# Designing a minibinder against a bleomycin resistance protein

The target is a bleomycin resistance protein from Pseudomonas aeruginosa, or possibly one domain of it. The binding site spans a set of strands and their flanking loops, and the binder is an 83-residue helical miniprotein.

Target sequence: MERAIPTFPCRDLDSASAFYQSLGFHLGARYPTYAILQRGALELHLSLFEALEPKTNCSAAYLRLEDAQALHRQAAALGLGGQGIPRITALEDQPWGMREFALVDPDGNLLRVGQEQCL

Starting binder: GRQERARRHIAETREWVEERLAAIEDPELRAVYQEFLAEVRRAERARDAEPALARVRDAAQSTLDREFAIYRRQGRSDEYFLR

Here is the predicted structure of the unmutated complex.
């Protein structure tokens, strides 16, 4: 199956990897300036950028999942607030027929997650 | 059926965008949402509502990502999601 794989910058590979491992990703490979993380069929890469400023980071990815609620529960368990960096929104049904939430990780990367609403 | 539900979602999205636009003062952000509204209105006129809804969903994602980028460039990244 052909896929596009997002790469997020991070200030520290170990800290960023640990954050995503808390979301159910596992570390598939770790190199001096790069890491590969996997969660089921999902794959996310991390690229070291020590000078990154989270408040100006514009990196983003959209994940379309069969079960956005499962990921949301894991992310919500981290105790993140709804403001600042990092943060998370509620999982909500949108008018365009998608059930979605958004997460900003500690490095300022935006992860939007959605699933089609079931009928 | 599926066509009717798709048309309903498209109409709900138009109402949502119109309401959002009424609250936006920033000209750059208004322009992004005006483009989204134009896409939704095109989708309302489409003969096949299901592929039209798919386009509205893509436009919604693009719009929200562009909104986030605007907030970050303006130093207001912590205001995104407050609505």
């Amino acid at each position: 199956m052909e896929r596009a794989i997002p790469t997020f910058p991070c200030r520290d590979l170990d800290s960023a990897s640990a954050f995503y491992q808390s979301l159910g990703f596992h570390l598939g490979a770790r190199y001096p300036t790069y890491a590969i993380l996997q969660r089921g069929a999902l794959e996310l890469h991390l690229s070291l950028f020590e000078a990154l400023e989270p408040k100006t980071n514009c990196s983003a990815a959209y994940l379309r999942l069969e079960d956005a609620q499962a990921l949301h529960r894991q992310a919500a368990a981290l105790g993140l607030g709804g403001q600042g960096i990092p943060r998370i929104t509620a999982l909500e049904d949108q008018p365009w027929g998608m059930r979605e939430f958004a997460l900003v990780d500690p490095d300022g990367n935006l992860l939007r997650v959605g699933q089609e609403q079931c009928l | 059926g599926r066509q009717e539900r798709a048309r309903r979602h498209i109409a709900e999205t138009r109402e949502w965008v119109e309401e959002r636009l009424a609250a936006i003062e920033d000209p750059e952000l208004r322009a992004v949402y005006q483009e989204f509204l134009a896409e939704v209105r095109r989708a309302e006129r489409a003969r096949d509502a299901e592929p039209a809804l798919a386009r509205v969903r893509d436009a919604a994602q693009s719009t929200l990502d562009r909104e986030f980028a605007i907030y970050r460039r303006q130093g207001r990244s912590d205001e995104y999601f407050l609505r």

Every structure and outcome here is a computed prediction, and none has been checked by experiment. Each round makes one mutation in the binder and is compared with the best design so far, initially the starting sequence.

## Helices 1 and 3 and the binder's tail

F68S: keep or toss, binding-wise? Either would do, since predicted binding is about the same, and F68 stays. This helix 3 ring rests on the target's V104 and L110, whereas serine only grazes L110 and R112. The binder's L64 and Y80 gain hydrogen bonds to the target's R112 and R87, respectively, which may offset the lost packing.

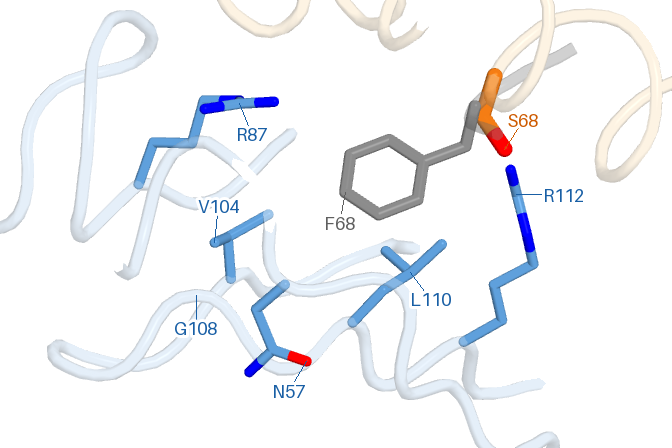
F68S near the target's V104, L110 and R112, with the old side chain in gray, the new one in orange and target residues in blue. In every panel, a dashed line is a polar contact in that particular model; a bond that most other predictions lack is treated as absent in the text.

How would R83E change the interaction with the target? It likely wouldn't, according to the model, and R83 remains. At the binder's tip, this arginine has no lasting contact with the target. Glutamate lands near the target's like-charged E92, but a flexible end can probably tolerate that.

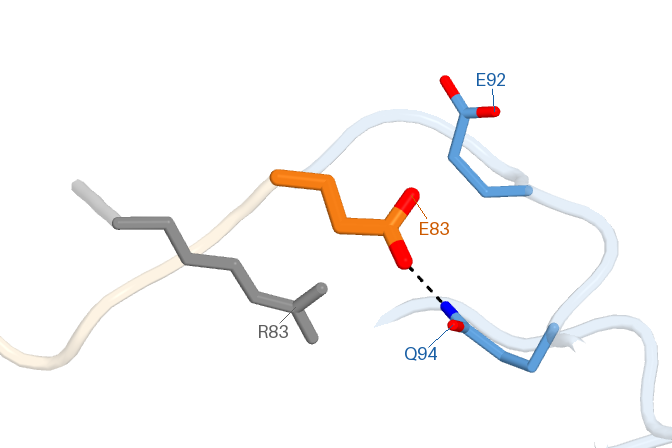
R83E with the target's E92 and Q94, the old binder laid onto the new pose.

After T13V, does the binder hold the target more or less avidly? Less avidly, the prediction suggests, so T13 stays. This helix 1 threonine hydrogen-bonds to the backbone of the target's W96. Valine is similar in size and lies against P95 and W96, but lacks the hydroxyl, which is probably what matters. The binder's H9 also loses its hold on that loop.

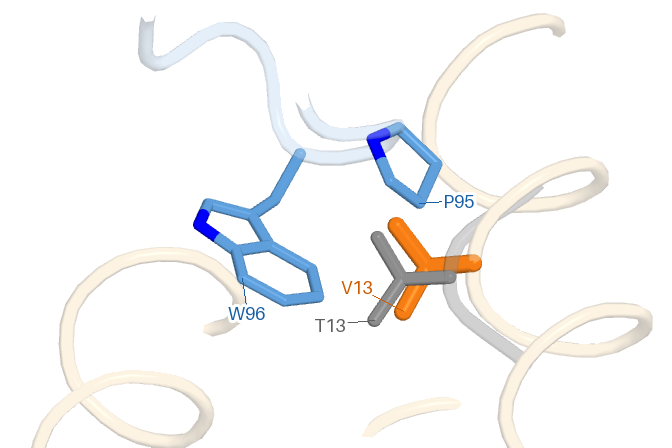
T13V beside the target's P95 and W96.

Is binding preserved, improved or reduced following R57N? Reduced, in the model, and the arginine is retained. From helix 3, R57 hydrogen-bonds to the backbone of the target's W96 and G97, lies along W96 to M98, and forms a salt bridge with E116. Asparagine keeps only the M98 contact, apparently lacking the reach and charge for the rest.

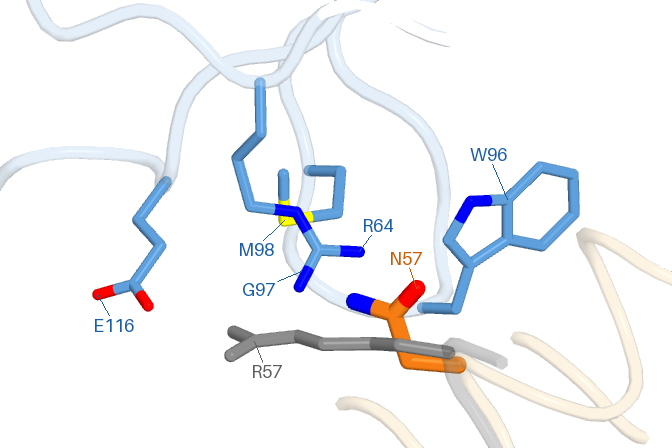
R57N among the target's W96, G97, M98 and E116.

Is H9M one to keep or toss? It is a toss-up, with no predicted change in binding, so H9 remains. In helix 1, histidine hydrogen-bonds to the backbone of the target's P95 and touches W96 and G97. Methionine trades these for the target's L119, which the binder's R2 and R5 also pick up. The exchange seems roughly even.

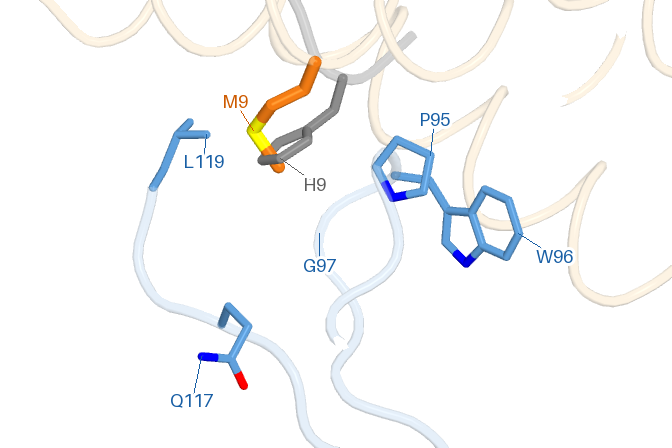
H9M with the target's P95, W96, G97 and L119.

What would F68H do to the interaction? Little, by prediction, and it is not carried forward. The smaller, more polar ring still meets the target's L110 but leaves V104. Elsewhere, the binder's R72 loses a hydrogen bond to the target's N57 while the binder's Q61 gains one to the target's E100, perhaps balancing out.

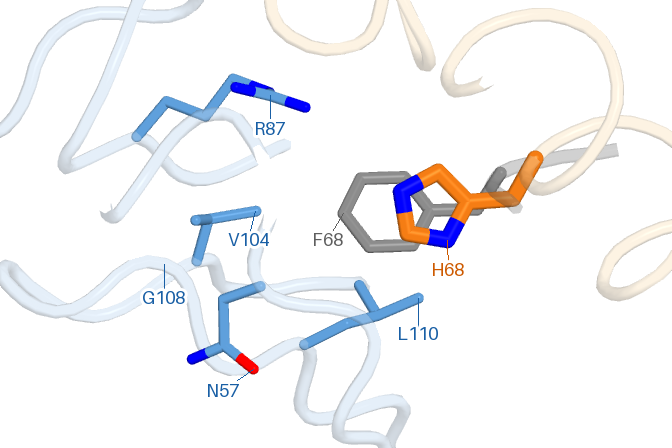
F68H beside the target's V104 and L110.

Does R83H make the binder grip more or less avidly? Apparently neither; modelled binding looks unchanged, and R83 stays. Neither arginine nor histidine settles against the target, which suggests, along with the glutamate result, that this terminal side chain matters little.

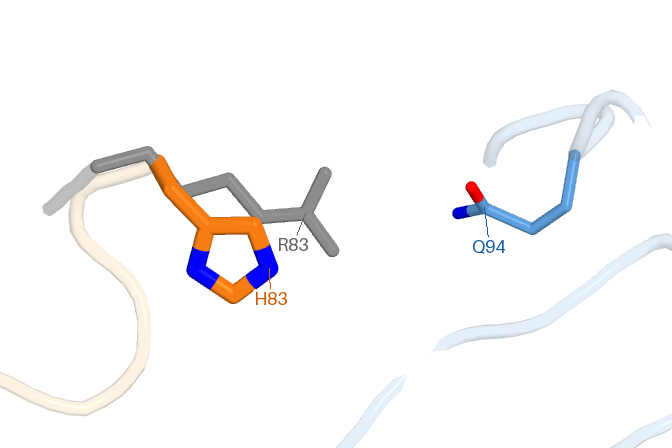
R83H with the target's Q94.

## Around the target's W96

Following L53E, is binding preserved, improved or reduced? It is predicted to be reduced, so the mutation is dropped. Leucine in helix 3 sits against the target's W96, which glutamate hardly reaches. The binder's H9 and R57 also lose backbone hydrogen bonds to that loop. A charge probably suits this greasy spot poorly and unsettles its neighbors.

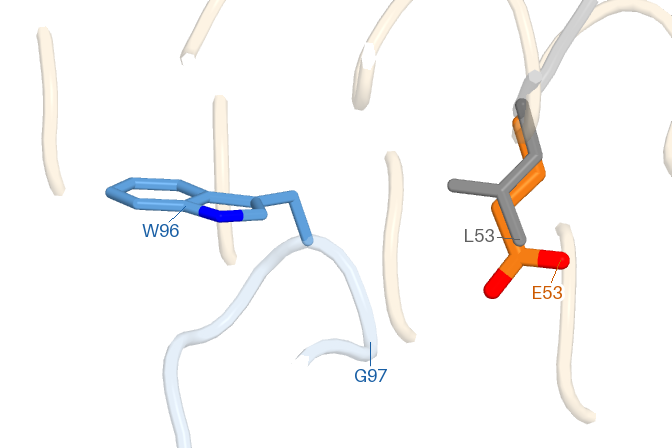
L53E next to the target's W96 and G97.

Should H9F be kept or tossed? Keep it; predicted binding improves, and this becomes the best design so far. Phenylalanine gives up histidine's hydrogen bond to the target's P95, but keeps W96 and G97 and extends to Q117 and L119. The binder's R2, A6 and E50 also gather on L119, though its L53 leaves W96. The larger ring seems to bridge two patches, where histidine and methionine each reach just one.

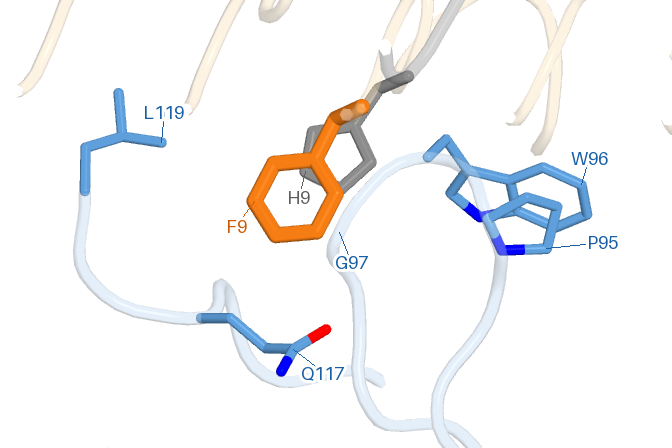
H9F amid the target's W96, G97, Q117 and L119.

How would A60I affect the interaction? It would weaken it greatly, the model says, so alanine stays. The binder's A60, in helix 3, fits against the target's W96. With isoleucine, no reliable bound arrangement emerges, so there are no new contacts to read. A bulky, branched side chain plausibly has no room here.

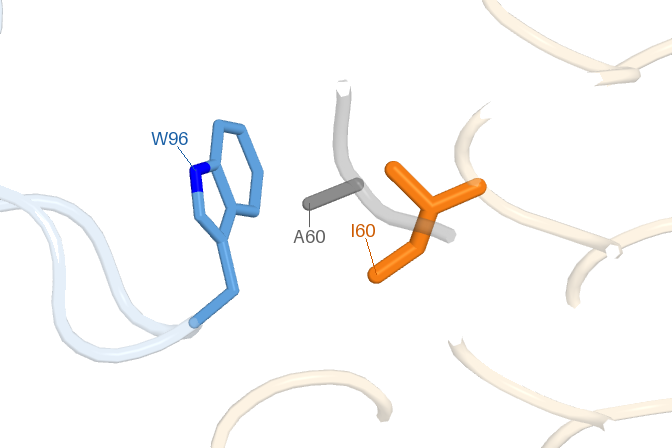
A60I with the target's W96.

## The target's strands and flanking loops

With R72Q, does the binder bind more or less avidly? Neither, it seems from the model, and R72 is retained. Near the end of helix 3, arginine touches the target's C58 and hydrogen-bonds to its backbone. Glutamine touches N57 and C58 and bonds to the N57 backbone instead. Backbone partners need no charge, which may explain the even swap.

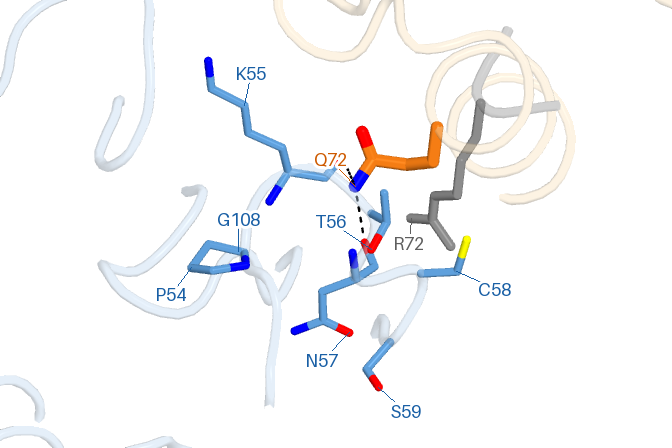
R72Q along the target loop containing N57 and C58.

Is binding preserved, improved or reduced by D65T? Greatly improved, by prediction, and D65T joins H9F in the best design so far. Aspartate in helix 3 forms a salt bridge with the target's R112, while threonine merely brushes the target's A60, L110 and R112. The binder's Q61 now hydrogen-bonds to R112, and its F68 reaches V104. The contacts don't fully explain so large a gain, but a charge beside nonpolar residues may cost more in shed water than its salt bridge repays.

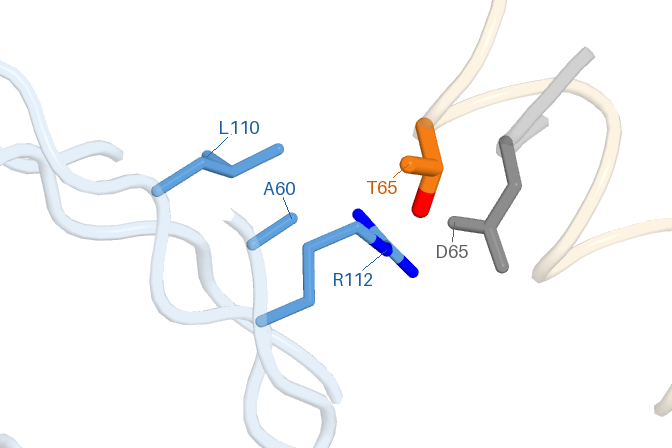
D65T facing the target's A60, L110 and R112.

With T65 in place, is R72Q a keep or a toss? Either, as computed binding is again about the same, and R72 stays. Arginine now runs along the target's K55 to N57 and hydrogen-bonds to the backbone of N57 and G108. Glutamine bonds to the backbone of P54, K55 and N57, so this loop seems to accept either long polar side chain.

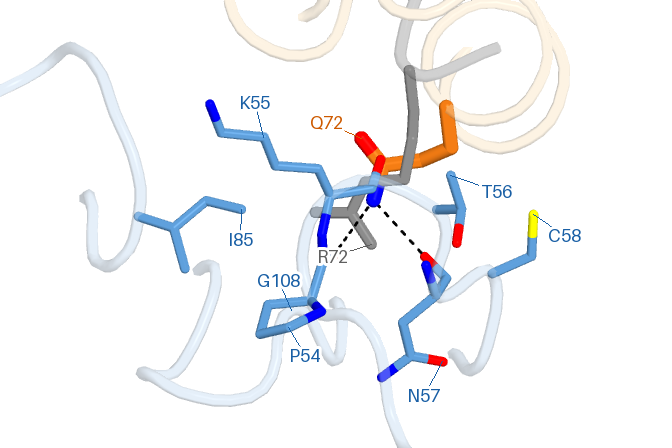
R72Q with the target's P54 to C58 stretch and G108.

How would Q61E alter the interaction? It is expected to weaken it, so Q61 remains. This helix 3 glutamine lies against the target's Y62 and R112 and hydrogen-bonds to the latter. Glutamate keeps the packing and makes a salt bridge with R112, but comes close to the target's E100. Repulsion there may outweigh the new ion pair.

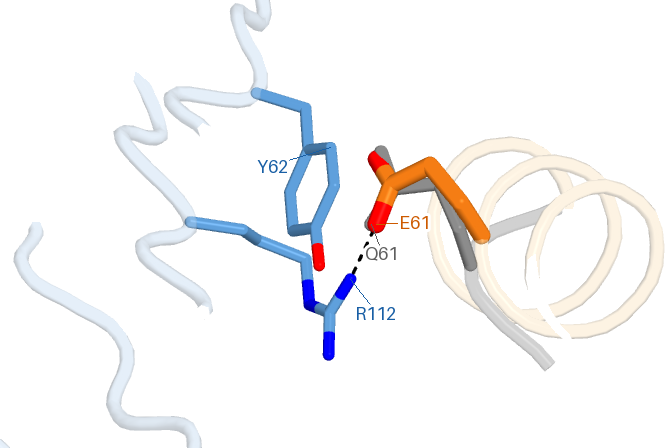
Q61E beside the target's Y62 and R112.

After F81G, is the target bound more or less avidly? Apparently neither; the prediction hardly moves, and F81 stays. This helix 4 ring covers the target's R87, I88, T89 and V104. Glycine makes no stable contact, and the binder's D78 and Y80 lose polar links too. The contacts don't explain the tolerance, though helix 4 may simply contribute little.

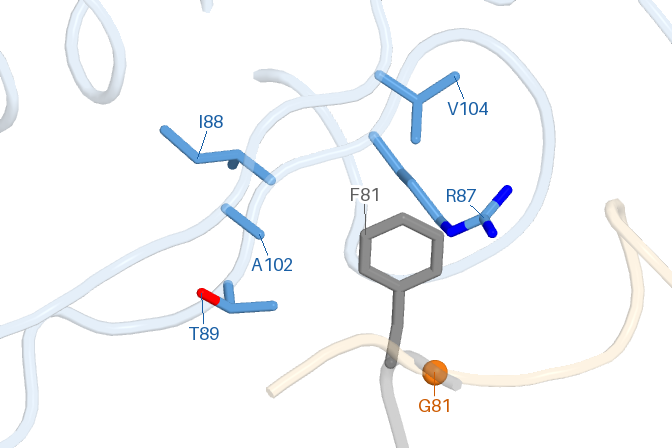
F81G with the target's R87, I88, T89 and V104.

Does F68M leave binding preserved, improved or reduced? Reduced, as modelled, and phenylalanine is retained. Methionine keeps the target's L110 but loses V104, and the binder's R72 slips off the target's K55, T56 and G108. Serine and histidine also lose V104 without penalty in the starting design, so that loss alone is a doubtful explanation. The ring may matter more alongside F9 and T65.

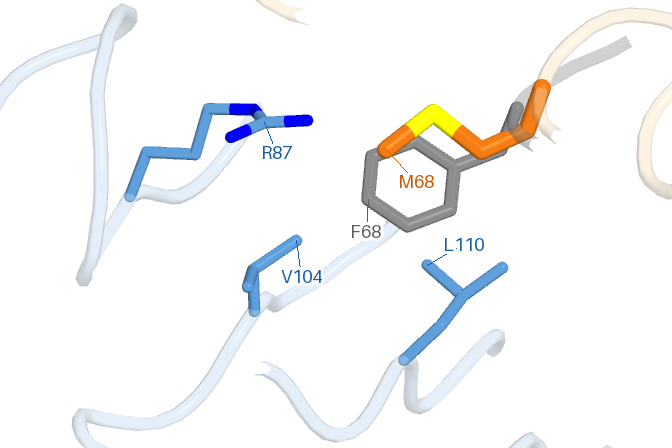
F68M beside the target's V104 and L110.

## Helices 1 and 3 across the site

T13E: keep or toss? Toss; predicted binding is far worse. The binder's threonine now hydrogen-bonds to the backbone of the target's P95 and W96, and with glutamate the model finds no convincing way to dock. A longer, negative side chain probably cannot fit against these backbone groups and, like valine, has no hydroxyl to offer them.

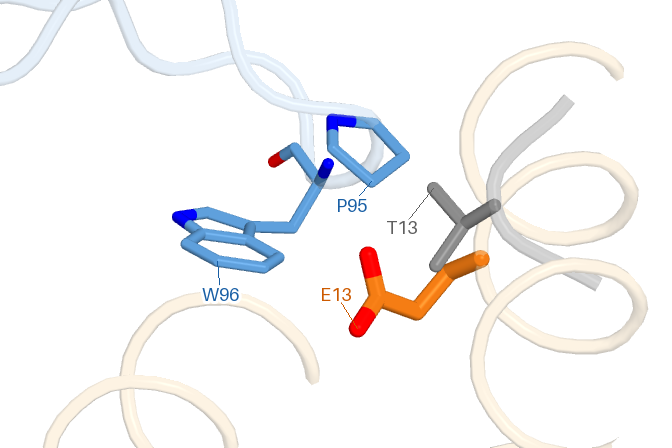
T13E with the target's P95 and W96.

How would Q61F change the interaction? The model has it weakening sharply, so Q61 stays. Phenylalanine still lies on the target's Y62 and R112, but bonds to R112 only through its backbone. The binder's Y80 loses its hydrogen bond to R112, while T65 gains one. These shifts hardly account for the size of the drop, but with Q61E they suggest a need for a neutral, polar side chain.

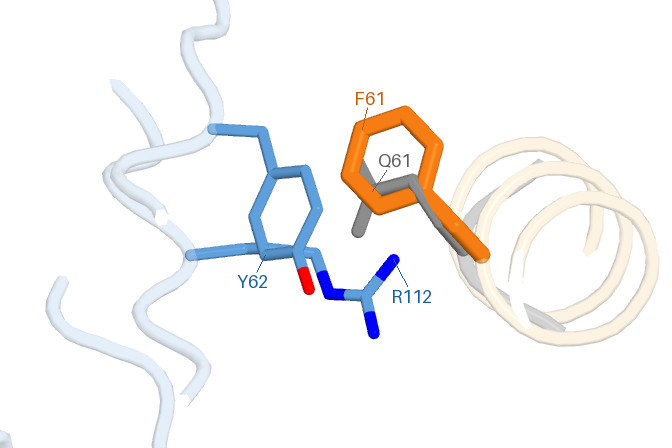
Q61F against the target's Y62 and R112.

After the reversal F9H, does the binder bind more or less avidly? Less avidly, it seems from the prediction, and F9 is retained. Histidine recovers its hydrogen bond to the target's P95 backbone but lets go of L119, as do the binder's R2, A6 and E50. The wider packing around phenylalanine appears to be worth more than that bond.

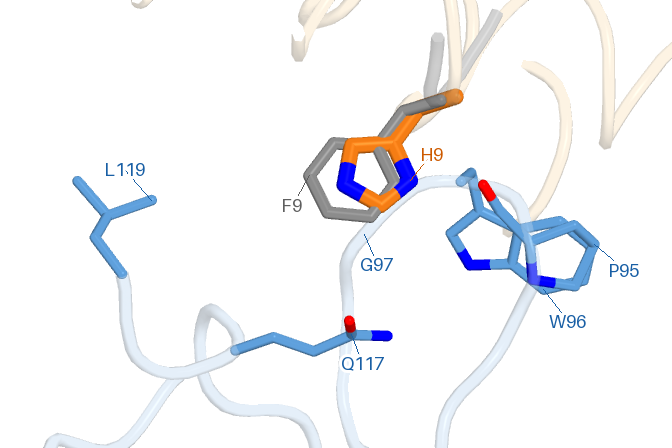
F9H with the target's P95, W96, G97 and L119.

## The resulting design and what the target wants

The overall best design carries H9F and D65T. It is predicted to bind far better than the starting sequence, with a confidently modelled interface.

Final binder: GRQERARRFIAETREWVEERLAAIEDPELRAVYQEFLAEVRRAERARDAEPALARVRDAAQSTLTREFAIYRRQGRSDEYFLR

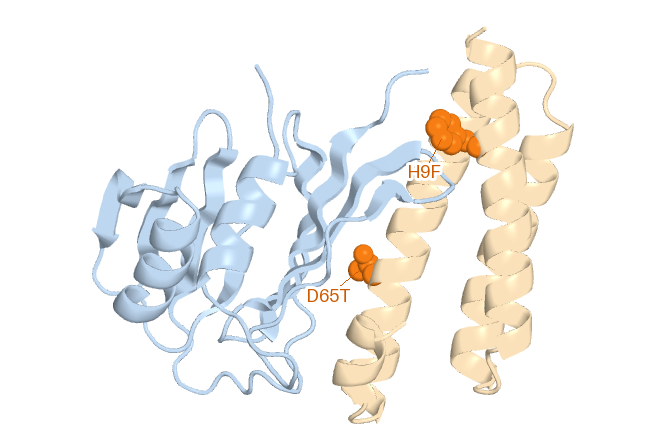
The whole final complex, with the target in pale blue, the binder in pale orange and the side chains changed from the start as orange spheres.

The predictions favor a close fit around the target's P95 to G97 loop. On the binder, that means phenylalanine at 9 to span W96 and L119, threonine at 13 to bond with the backbone, nonpolar leucine at 53 and small alanine at 60. Arginine at 57 ties this loop to the target's E116.

Facing the target's R112, the predictions favor neutral polar residues on the binder: glutamine at 61 and threonine at 65. Phenylalanine is the safest choice at 68, over the target's V104 and L110. Binder position 72 accepts arginine or glutamine, and 81 and 83 tolerate the changes tried.

The models argue against bulk at binder position 60, an aromatic ring at 61, losing the hydroxyl at 13 and shortening the arginine at 57. They also disfavor acidic residues at 13, 53, 61 and 65, even where a salt bridge to the target's R112 is on offer.